# An antibody Fv against a restriction endonuclease-like domain

The target is a restriction endonuclease type II-like domain-containing protein from Selenomonas, and the sequence used here may be just one domain of it.

Target sequence: MNNIETMFYNAWIERGEEEKKRGIRPTRIRPQVPCGGYIIDFVVDYRFQIDTIKVAIEIDGHESHKTKAQRFNDYARERFLMAKRMLVIRFAASEVFVDAAACVNEVWQILYGLDYSFYAYGGKKFDEGIQFEQDWSSGRIRRSPYEPSAVELTE

The binding site is mostly helical. Its main stretch runs from Asn105 to Tyr121 and is rich in aromatic and aliphatic side chains. Nearby lie the strand residues Leu87 to Ile89, the loop residue Ile141, and further helical residues including Arg15, Arg22 and Asp127.

The binder is an antibody Fv. Starting sequences: VH: QVQLVQSGAEVKKPGASVKVSCRASGYTLTGSLVSWVRQAPGQGLEWMGWIFVFLGLTDYSQKLQGRVTMTTDTSTNTVYMELRTLQSDDTAVYYCARITFNYDSSGRLKLDFVWGQGTTVTVSS VL: DVVMTQSPLSLPVTLGQPASISCRSSQSLVYRNGIILLNWFQQGPGQSPRRLIYKASDRDSGVPDRFSGSGSGTDFTLKISRVEAEDVGVYYCMQDVQSPFTFGGGTKVEIK

In silico complex, binder last:
């Protein structure tokens, strides 16, 4: 792990220690996870209703200056992760450097928001795995809030 | 500290559209649900819809389905509500309300609400 | 849709006396792990709504302890133990368990 990834990891662990004080079992985070020829910066298994969602957390260092080849590889990587049914959350390295704890909190806001919106939407979408994957995949491509260039690159 | 700032008052004619913005400061809207609620003069609160910013997932009230669109601009930390085909009974104060997720001391979900200041939209012929 | 029925619509009260507002939902507001997603809001003249109670009975930050919520399932009550002049306004119950989220019709509290 590089220094920025270590900052994120440490912030995640610190949150887990606070959860333990409240009697909550901390959620495990796995760094540097091999997957299909790629290395995922972090993977988290999130318990979602009665299912488990794999969350891939990626920290990108060169967001604003990506070459055409880098963008092509990023899209291929994203399609691969979607095929593995992973929720991908991306941060710029600068966001993590500025405030790693805020980045960790944002991951949890997204996961809590996903869980709540599933329940509020009537539950039916998430009880049908196909519908969840369609919503997640559509949101993933449009909604990488940590990848403004990914949104722009969808043109 | 945490603020939701809405765009200014609007005067519109029937048949026009209005687009109200709601910008957050103090933290990102990414993990938030943003609801829109309106209040006609002398009336109660009417929920219009919500958007879960991360997914762009929306749900709209049945009454407004087909006339309302909610969108986001993550680069400016802003949510928009557009109401089309305006009628005189769309005259109201329009509020955005941010829902964020925390947990209480027992680790259970707690929803926090923050309201914008409101945007008056007047529809008159 | 979850229908929220609120009573009374108007509640004139004497300063220092208790007030009680009722809210009934057309279906259960129970969320995961028994959490009840019922909120009470207060709106003063010309102001944005302010949340008083969440989870049917928990006071939000900065809310005086004269406000209390109770209820379960479909029947809920907001009580003000001693009404003060600043409590004037309209009170709304609101469910956020199922989309579309819905409000009660409101209860206007006035000082006699």
């Amino acid at each position: 792990m590089n220094n920025i990834e270590t900052m994120f990891y440490n912030a995640w662990i610190e949150r887990g220690e606070e959860e333990k004080k409240r009697g909550i079992r901390p959620t495990r985070i796995r760094p540097q996870v091999p997957c299909g020829g790629y290395i995922i910066d972090f993977v988290v298994d999130y318990r979602f209703q009665i299912d488990t969602i794999k969350v891939a957390i990626e920290i990108d260092g060169h967001e604003s200056h990506k070459t055409k080849a880098q963008r092509f590889n990023d899209y291929a990587r994203e399609r691969f992760l979607m095929a593995k049914r992973m929720l991908v959350i991306r941060f710029a390295a600068s966001e993590v450097f500025v405030d790693a704890a805020a980045c960790v909190n944002e991951v949890w806001q997204i996961l809590y928001g996903l869980d709540y919106s599933f329940y509020a939407y009537g539950g039916k979408k998430f009880d049908e795995g196909i519908q969840f994957e369609q919503d997640w995949s559509s949101g993933r491509i449009r909604r990488s809030p940590y990848e403004p260039s990914a949104v722009e690159l969808t043109e | 500290q945490v603020q939701l700032v809405q765009s200014g008052a609007e005067v519109k004619k029937p048949g026009a559209s209005v687009k109200v913005s709601c910008r957050a400061s103090g933290y990102t809207l990414t993990g938030s649900l943003v609801s829109w609620v309106r209040q006609a003069p002398g009336q109660g609160l009417e929920w219009m819809g919500w958007i879960f910013v991360f997914l762009g997932l929306t749900d709209y009230s049945q009454k407004l389905q087909g006339r309302v669109t909610m969108t986001t601009d993550t680069s400016t930390n802003t949510v928009y509500m557009e109401l089309r085909t305006l009628q005189s009974d769309d005259t109201a104060v329009y509020y955005c309300a941010r829902i964020t997720f925390n947990y209480d001391s027992s680790g259970r979900l707690k929803l926090d609400f923050v309201w914008g200041q409101g945007t008056t939209v007047t529809v008159s012929s | 849709d979850v229908v929220m029925t609120q009573s009374p619509l108007s509640l004139p009260v004497t300063l220092g006396q208790p007030a009680s507002i009722s809210c009934r939902s057309s279906q259960s507001l129970v969320y995961r792990n028994g959490i009840i997603l019922l909120n009470w809001f207060q709106q003063g003249p010309g102001q944005s709504p302010r949340r008083l109670i969440y989870k049917a009975s928990d006071r939000d930050s900065g809310v005086p302890d004269r406000f209390s919520g109770s209820g379960s399932g479909t029947d809920f009550t907001l009580k003000i133990s001693r009404v003060e002049a600043e409590d004037v306004g309209v009170y709304y119950c609101m469910q956020d368990v199922q989309s579309p989220f819905t409000f009660g019709g409101g209860t206007k509290v006035e000082i006699k």

The prefixes H: and L: mark the binder's heavy and light chains, and unprefixed residues belong to the target. Numbering runs sequentially along each chain and follows no antibody scheme. Every structure, gain, loss and neutral effect described here is computed, not measured. Each mutant is built on the current lead, at first the starting design, and compared with it.

## CDR-H2 beside the target's strand

H:p.Val53Gln is predicted to impair binding severely. H:Val53 makes no lasting contact with the target, yet with glutamine the complex cannot be modelled reliably. The contacts do not explain this. Possibly the compact, branched valine supports the loop between H:Phe52 and H:Phe54, both of which lie against the target.

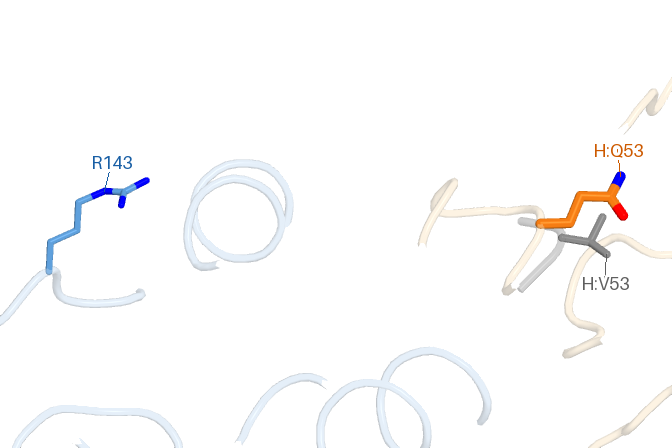
H:p.Val53Gln near Arg143, with the old side chain in gray, the new one in orange and target residues in blue, as in all the close-ups. In every panel, a dashed line is a polar contact in that particular model; some don't hold up in repeat predictions, and the text doesn't count them.

With H:p.Phe54Asn, the modelled interface deteriorates sharply. The phenylalanine rests on Leu87, Ile89 and Ile110, a hydrophobic patch where strand meets helix, whereas the mutant finds no dependable binding position. A small polar amide is probably a poor cover for these aliphatic side chains, which offer it no hydrogen bonds.

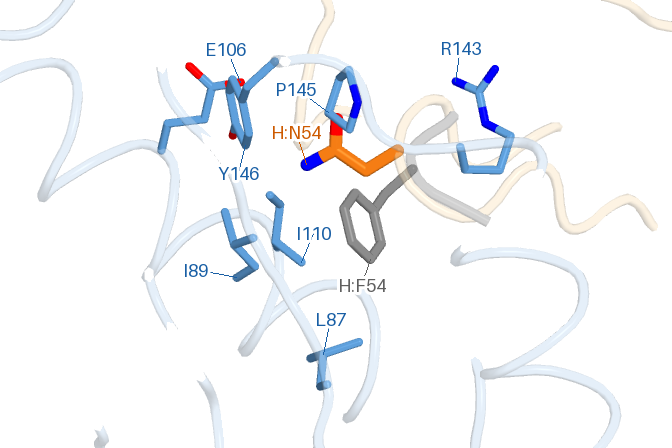
H:p.Phe54Asn, with the mutant laid onto the earlier design's pose, near Leu87, Ile89 and Ile110.

## The third loops of both chains

H:p.Asn102Asp + H:p.Leu109Phe gives a predicted gain and becomes the current lead. In this CDR-H3 pair, position 102 has no steady target contact before or after. H:Leu109 lies against Tyr112, a contact that the phenylalanine does not hold in this model. The contacts therefore leave the gain unexplained, and this mutant alone cannot separate the added negative charge from the added ring.

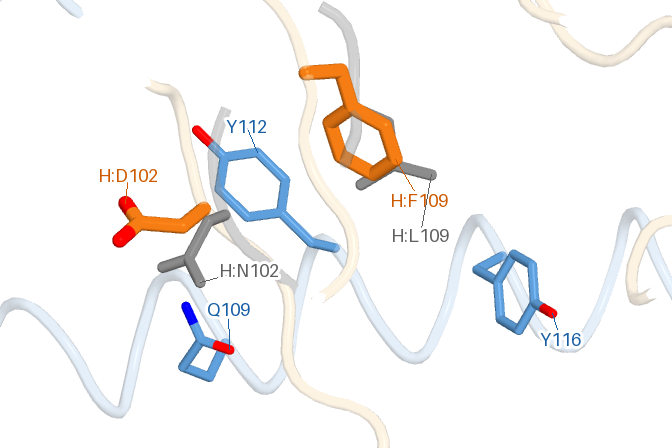
H:p.Asn102Asp + H:p.Leu109Phe, shown with Gln109, Tyr112 and Tyr116.

For L:p.Phe101Tyr, the predicted effect is strongly negative. L:Phe101, in CDR-L3, sits against Tyr116 and Ala120, and the tyrosine version cannot be placed on the target with confidence. The only chemical difference is a hydroxyl group, which may lack room or a hydrogen-bond partner here.

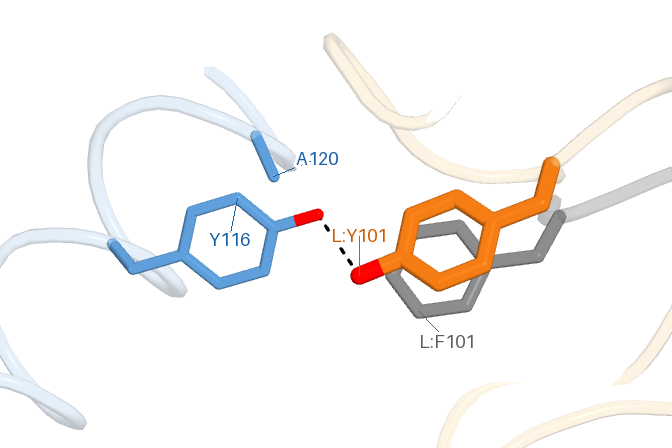
L:p.Phe101Tyr beside Tyr116 and Ala120.

## The hydrophobic tip of CDR-H2

H:p.Phe54Leu is far inferior by the score. The ring's packing against Leu87, Ile89 and Ile110 gives way to an uncertain model of the complex. Since leucine fares badly just as asparagine does, hydrophobicity alone seems insufficient. The patch probably needs the reach and broad, flat face of the ring.

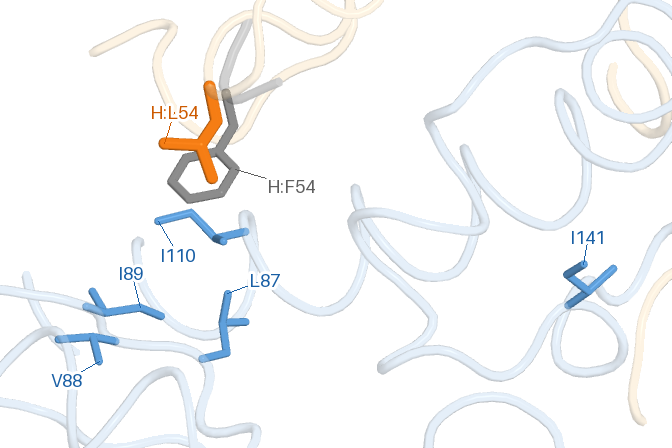
H:p.Phe54Leu with Leu87, Val88, Ile89, Ile110 and Ile141.

H:p.Phe54Leu + H:p.Leu55Val brings a large predicted loss. In the current lead, H:Leu55 touches Leu114 and Ile141, extending the nonpolar surface covered by H:Phe54. With both side chains made smaller, no reliable binding arrangement emerges. The mutation at 54 is already damaging alone, so this says little about valine at 55, except that it provides no rescue.

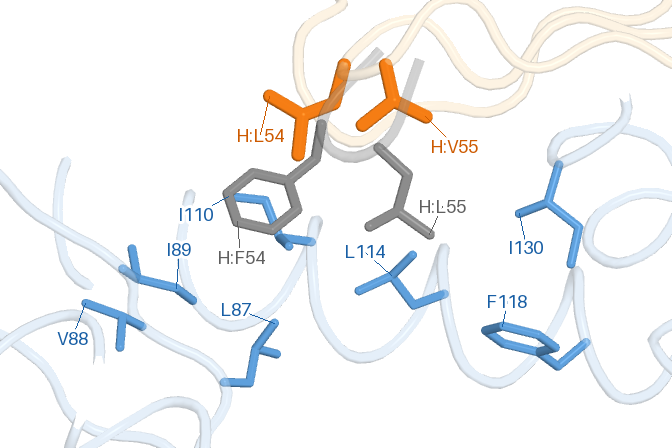
H:p.Phe54Leu + H:p.Leu55Val among Leu87, Ile89, Ile110, Leu114 and Phe118.

## Contacts around the rim

H:p.Gly107Arg is predicted to impair binding greatly. This CDR-H3 glycine grazes Arg22 and Ile24, and arginine brushes only Ile24. Elsewhere, H:Asp59 gains a salt bridge to Lys125, but H:Phe52 loses its packing against Ile110, as does L:Ser99 against Ala120. A bulky positive group near Arg22, or the loss of glycine's backbone freedom, may disturb how the whole Fv sits.

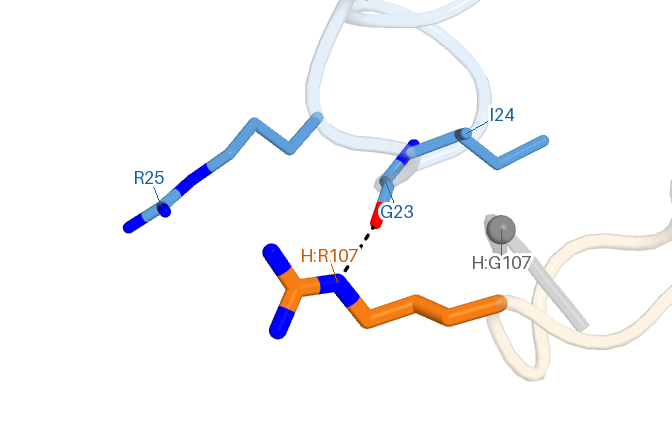
H:p.Gly107Arg, with the old binder laid onto the new pose, near Gly23, Ile24 and Arg25.

L:p.Val30Ile leaves predicted binding essentially unchanged and is not adopted. Both valine and isoleucine at this CDR-L1 position hydrogen-bond to Tyr119 through their backbone. Such a bond does not use the side chain, which plausibly explains why an extra carbon matters so little.

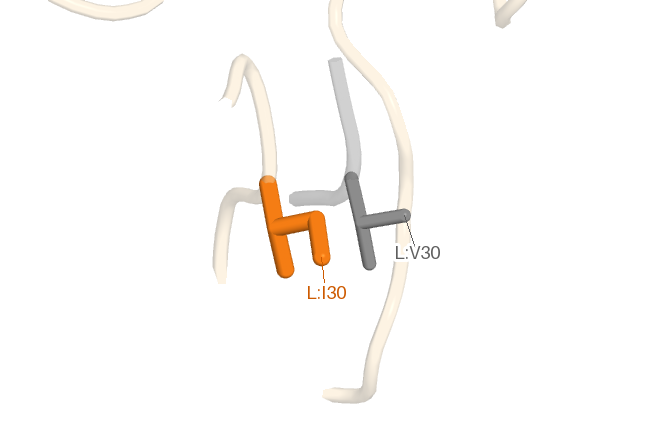
L:p.Val30Ile, with no target residue close enough to be drawn.

The modelled interface deteriorates greatly with H:p.Gly31Ser + H:p.Thr58Asn. H:Gly31, in CDR-H1, makes glancing contact with Gln109 and Ile110, while the backbone of H:Thr58, in CDR-H2, hydrogen-bonds to Tyr121. The double mutant has no trustworthy placement on the target. Serine might crowd the helix, or asparagine might alter the local backbone, but neither is tested alone.

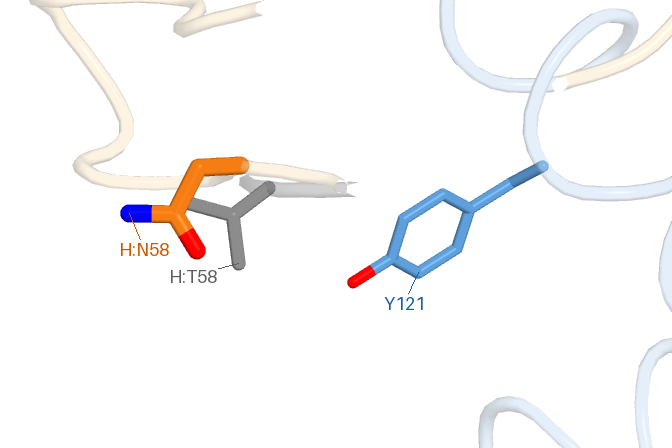
H:p.Thr58Asn beside Tyr121.

## CDR-H2 along the helix

H:p.Gly56Ala is superior by the score and takes over as the current lead. Neither glycine nor alanine maintains a target contact here. The differences appear in CDR-H3, where H:Asp102 gains a salt bridge to Arg15, while H:Phe101 loses its backbone hydrogen bond to Gln109 and H:Leu111 leaves Tyr116. Alanine restricts the backbone more than glycine, so it may steady CDR-H2, although the contacts do not establish this.

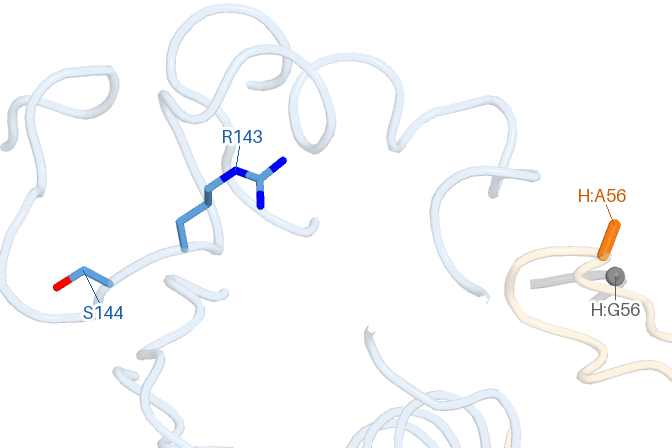
H:p.Gly56Ala near Arg143 and Ser144.

H:p.Leu57Phe is predicted to improve binding and is carried forward. Leucine reaches only Phe118, whereas phenylalanine lies against Ser117, Phe118, Tyr121 and Ile141. The larger ring appears to fill a partly aromatic space between the helix and the target's loop. Other contacts shift too: H:Ile99 meets Tyr116, and L:Tyr31 hydrogen-bonds to Asp115 and the Tyr116 backbone. In exchange, H:Leu55 leaves Leu114 and L:Val30 loses its bond to Tyr119.

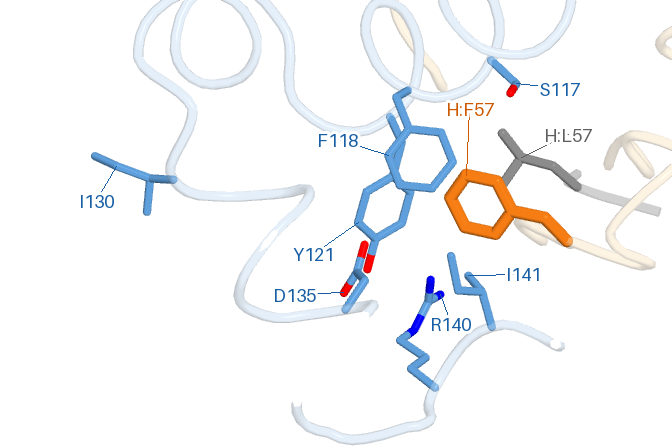
H:p.Leu57Phe with Ser117, Phe118, Tyr121 and Ile141 among the surrounding residues.

The predicted effect of H:p.Leu55Phe is heavily negative. H:Leu55 now rests on Phe118, and phenylalanine contacts Leu87 and Leu114 instead. H:Thr30 picks up Glu106 and H:Phe101 picks up Gly113, but H:Leu33, H:Phe52 and H:Phe57 all lose touch with Ser117. The added bulk seems to push its neighbours off that part of the helix. The same exchange of leucine for phenylalanine can thus have opposite effects two positions apart.

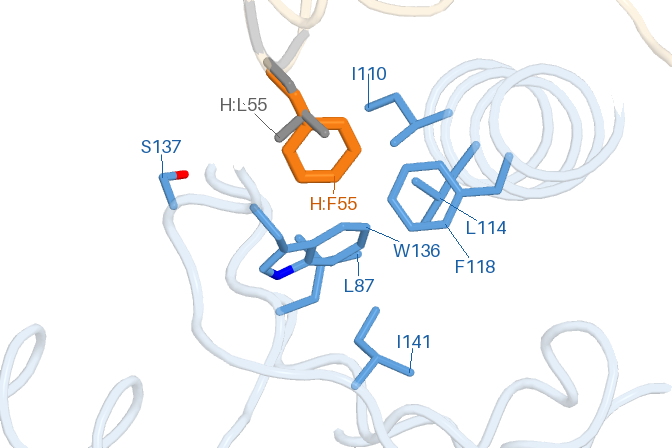
H:p.Leu55Phe among Leu87, Leu114, Phe118 and Ile141.

## Polar and nonpolar contacts across the loops

H:p.Asp102Asn, which restores the original residue, produces a steep predicted loss. In the current lead, the aspartate hydrogen-bonds to Asn105, while asparagine holds no steady contact. H:Phe101 regains its backbone bond to Gln109 and touches Gly113, but packing is lost between H:Thr28 and Glu106, H:Leu55 and Phe118, and H:Phe57 and Ile141. The carboxylate, a stronger hydrogen-bond acceptor than the amide, probably helps anchor CDR-H3. This mutant isolates the value of H:Asp102 in the present background, though it leaves the contribution of H:Phe109 open.

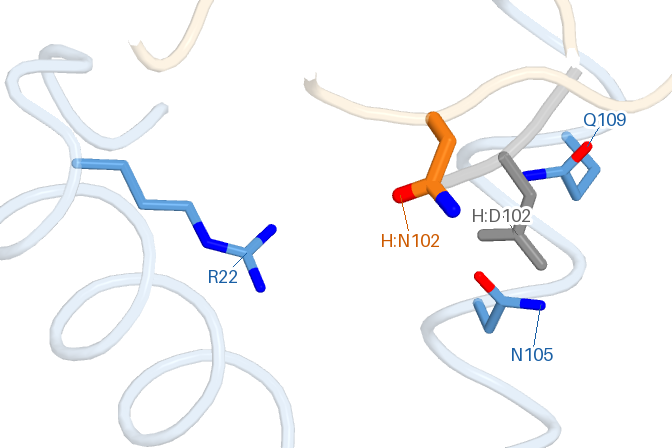
H:p.Asp102Asn with Arg22, Asn105 and Gln109.

By the score, H:p.Leu55Gln is greatly inferior. Leucine's contact with Phe118 is replaced by a model too uncertain to interpret. Glutamine is broadly similar in size but polar, and likely suits these nonpolar surroundings poorly. Together with the phenylalanine result, this suggests that position 55 needs both hydrophobicity and moderate size.

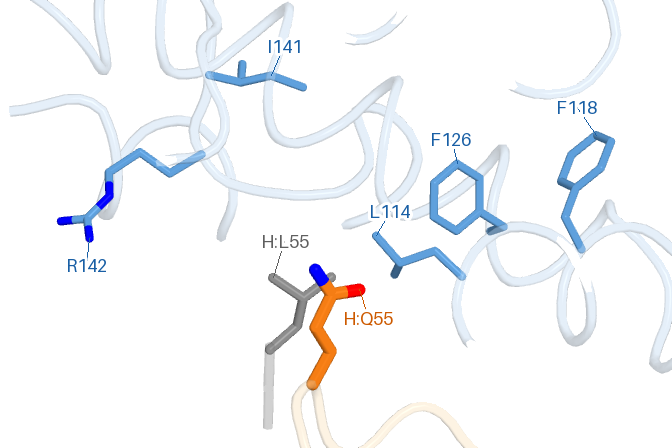
H:p.Leu55Gln near Leu114, Phe118, Phe126 and Ile141.

H:p.Ile99Leu + L:p.Arg32Lys has a roughly neutral predicted effect, so the current lead stays. Either residue at H:99 contacts Tyr116. L:Arg32 forms salt bridges with Asp115 and Asp127 and lies against Tyr119, while lysine keeps only the bridge to Asp115. H:Asp59 gains a salt bridge to Lys124, and L:Gln98 meets Gly123. Meanwhile H:Phe57 leaves Ile141, L:Val97 leaves Tyr119, and L:Tyr31 loses its bond to Asp115. These changes may offset one another, with the essential chemistry preserved at both mutated positions.

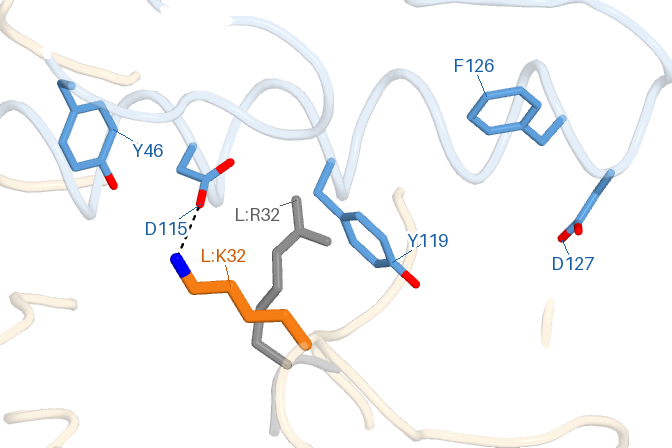
L:p.Arg32Lys with Asp115, Tyr119 and Asp127.

H:p.Ser106Thr is predicted to impair binding. This CDR-H3 serine just brushes Arg22, and threonine makes no lasting contact. H:Phe57 also parts from Ile141 and H:Ile99 from Tyr116, and the bond from L:Tyr31 to Asp115 disappears. Threonine's branching may change the loop's shape, since the faint local contact hardly accounts for the loss.

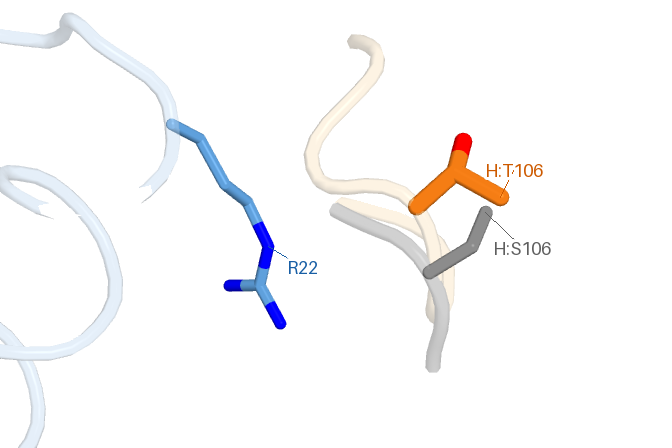
H:p.Ser106Thr near Arg22.

## The whole interface

The best design carries H:p.Gly56Ala + H:p.Leu57Phe + H:p.Asn102Asp + H:p.Leu109Phe, with the light chain unchanged. It is far superior to the starting design by the score, and its interface is modelled with confidence.

Final sequences: VH: QVQLVQSGAEVKKPGASVKVSCRASGYTLTGSLVSWVRQAPGQGLEWMGWIFVFLAFTDYSQKLQGRVTMTTDTSTNTVYMELRTLQSDDTAVYYCARITFDYDSSGRFKLDFVWGQGTTVTVSS VL: DVVMTQSPLSLPVTLGQPASISCRSSQSLVYRNGIILLNWFQQGPGQSPRRLIYKASDRDSGVPDRFSGSGSGTDFTLKISRVEAEDVGVYYCMQDVQSPFTFGGGTKVEIK

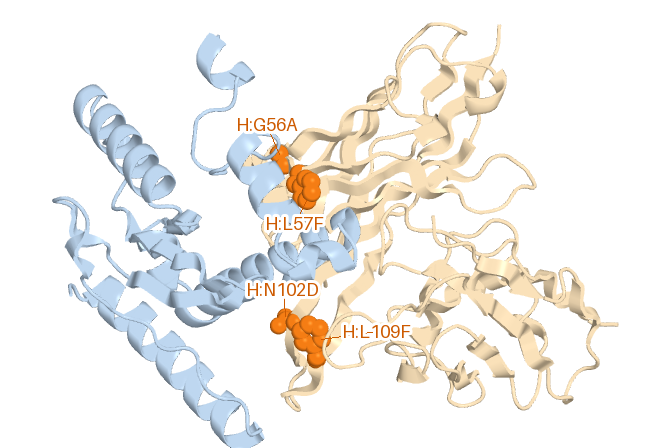
The whole final complex, with the target in pale blue, the binder in pale orange and side chains that differ from the start as orange spheres.

The predictions favor broad nonpolar coverage of the helix and its flanks. They call for phenylalanine at H:54 over Leu87, Ile89 and Ile110, and at H:57 among Ser117, Phe118, Tyr121 and Ile141. Between these rings, they prefer the moderate size of leucine at H:55 and alanine over glycine at H:56. L:101 does better as phenylalanine than tyrosine beside Ala120. In the final model, H:Trp50 and H:Phe52 also cover the helix, and H:Phe101, H:Tyr103 and H:Phe109 gather around Tyr112, though their individual contributions are untested.

Among the polar contacts, the predictions favor aspartate at H:102 facing Asn105. The model also pairs a positive side chain at L:32 with Asp115. Conservative exchanges appear tolerated at L:30, and at H:99 and L:32 together.

The calculations argue against shrinking H:54, making H:53, H:54 or H:55 polar, and placing a ring at H:55. They also disfavor threonine at H:106, arginine at H:107, and serine at H:31 combined with asparagine at H:58. Several of these positions have little or no contact with the target, so the predictions favor care with the residues that shape a loop as well as those that touch.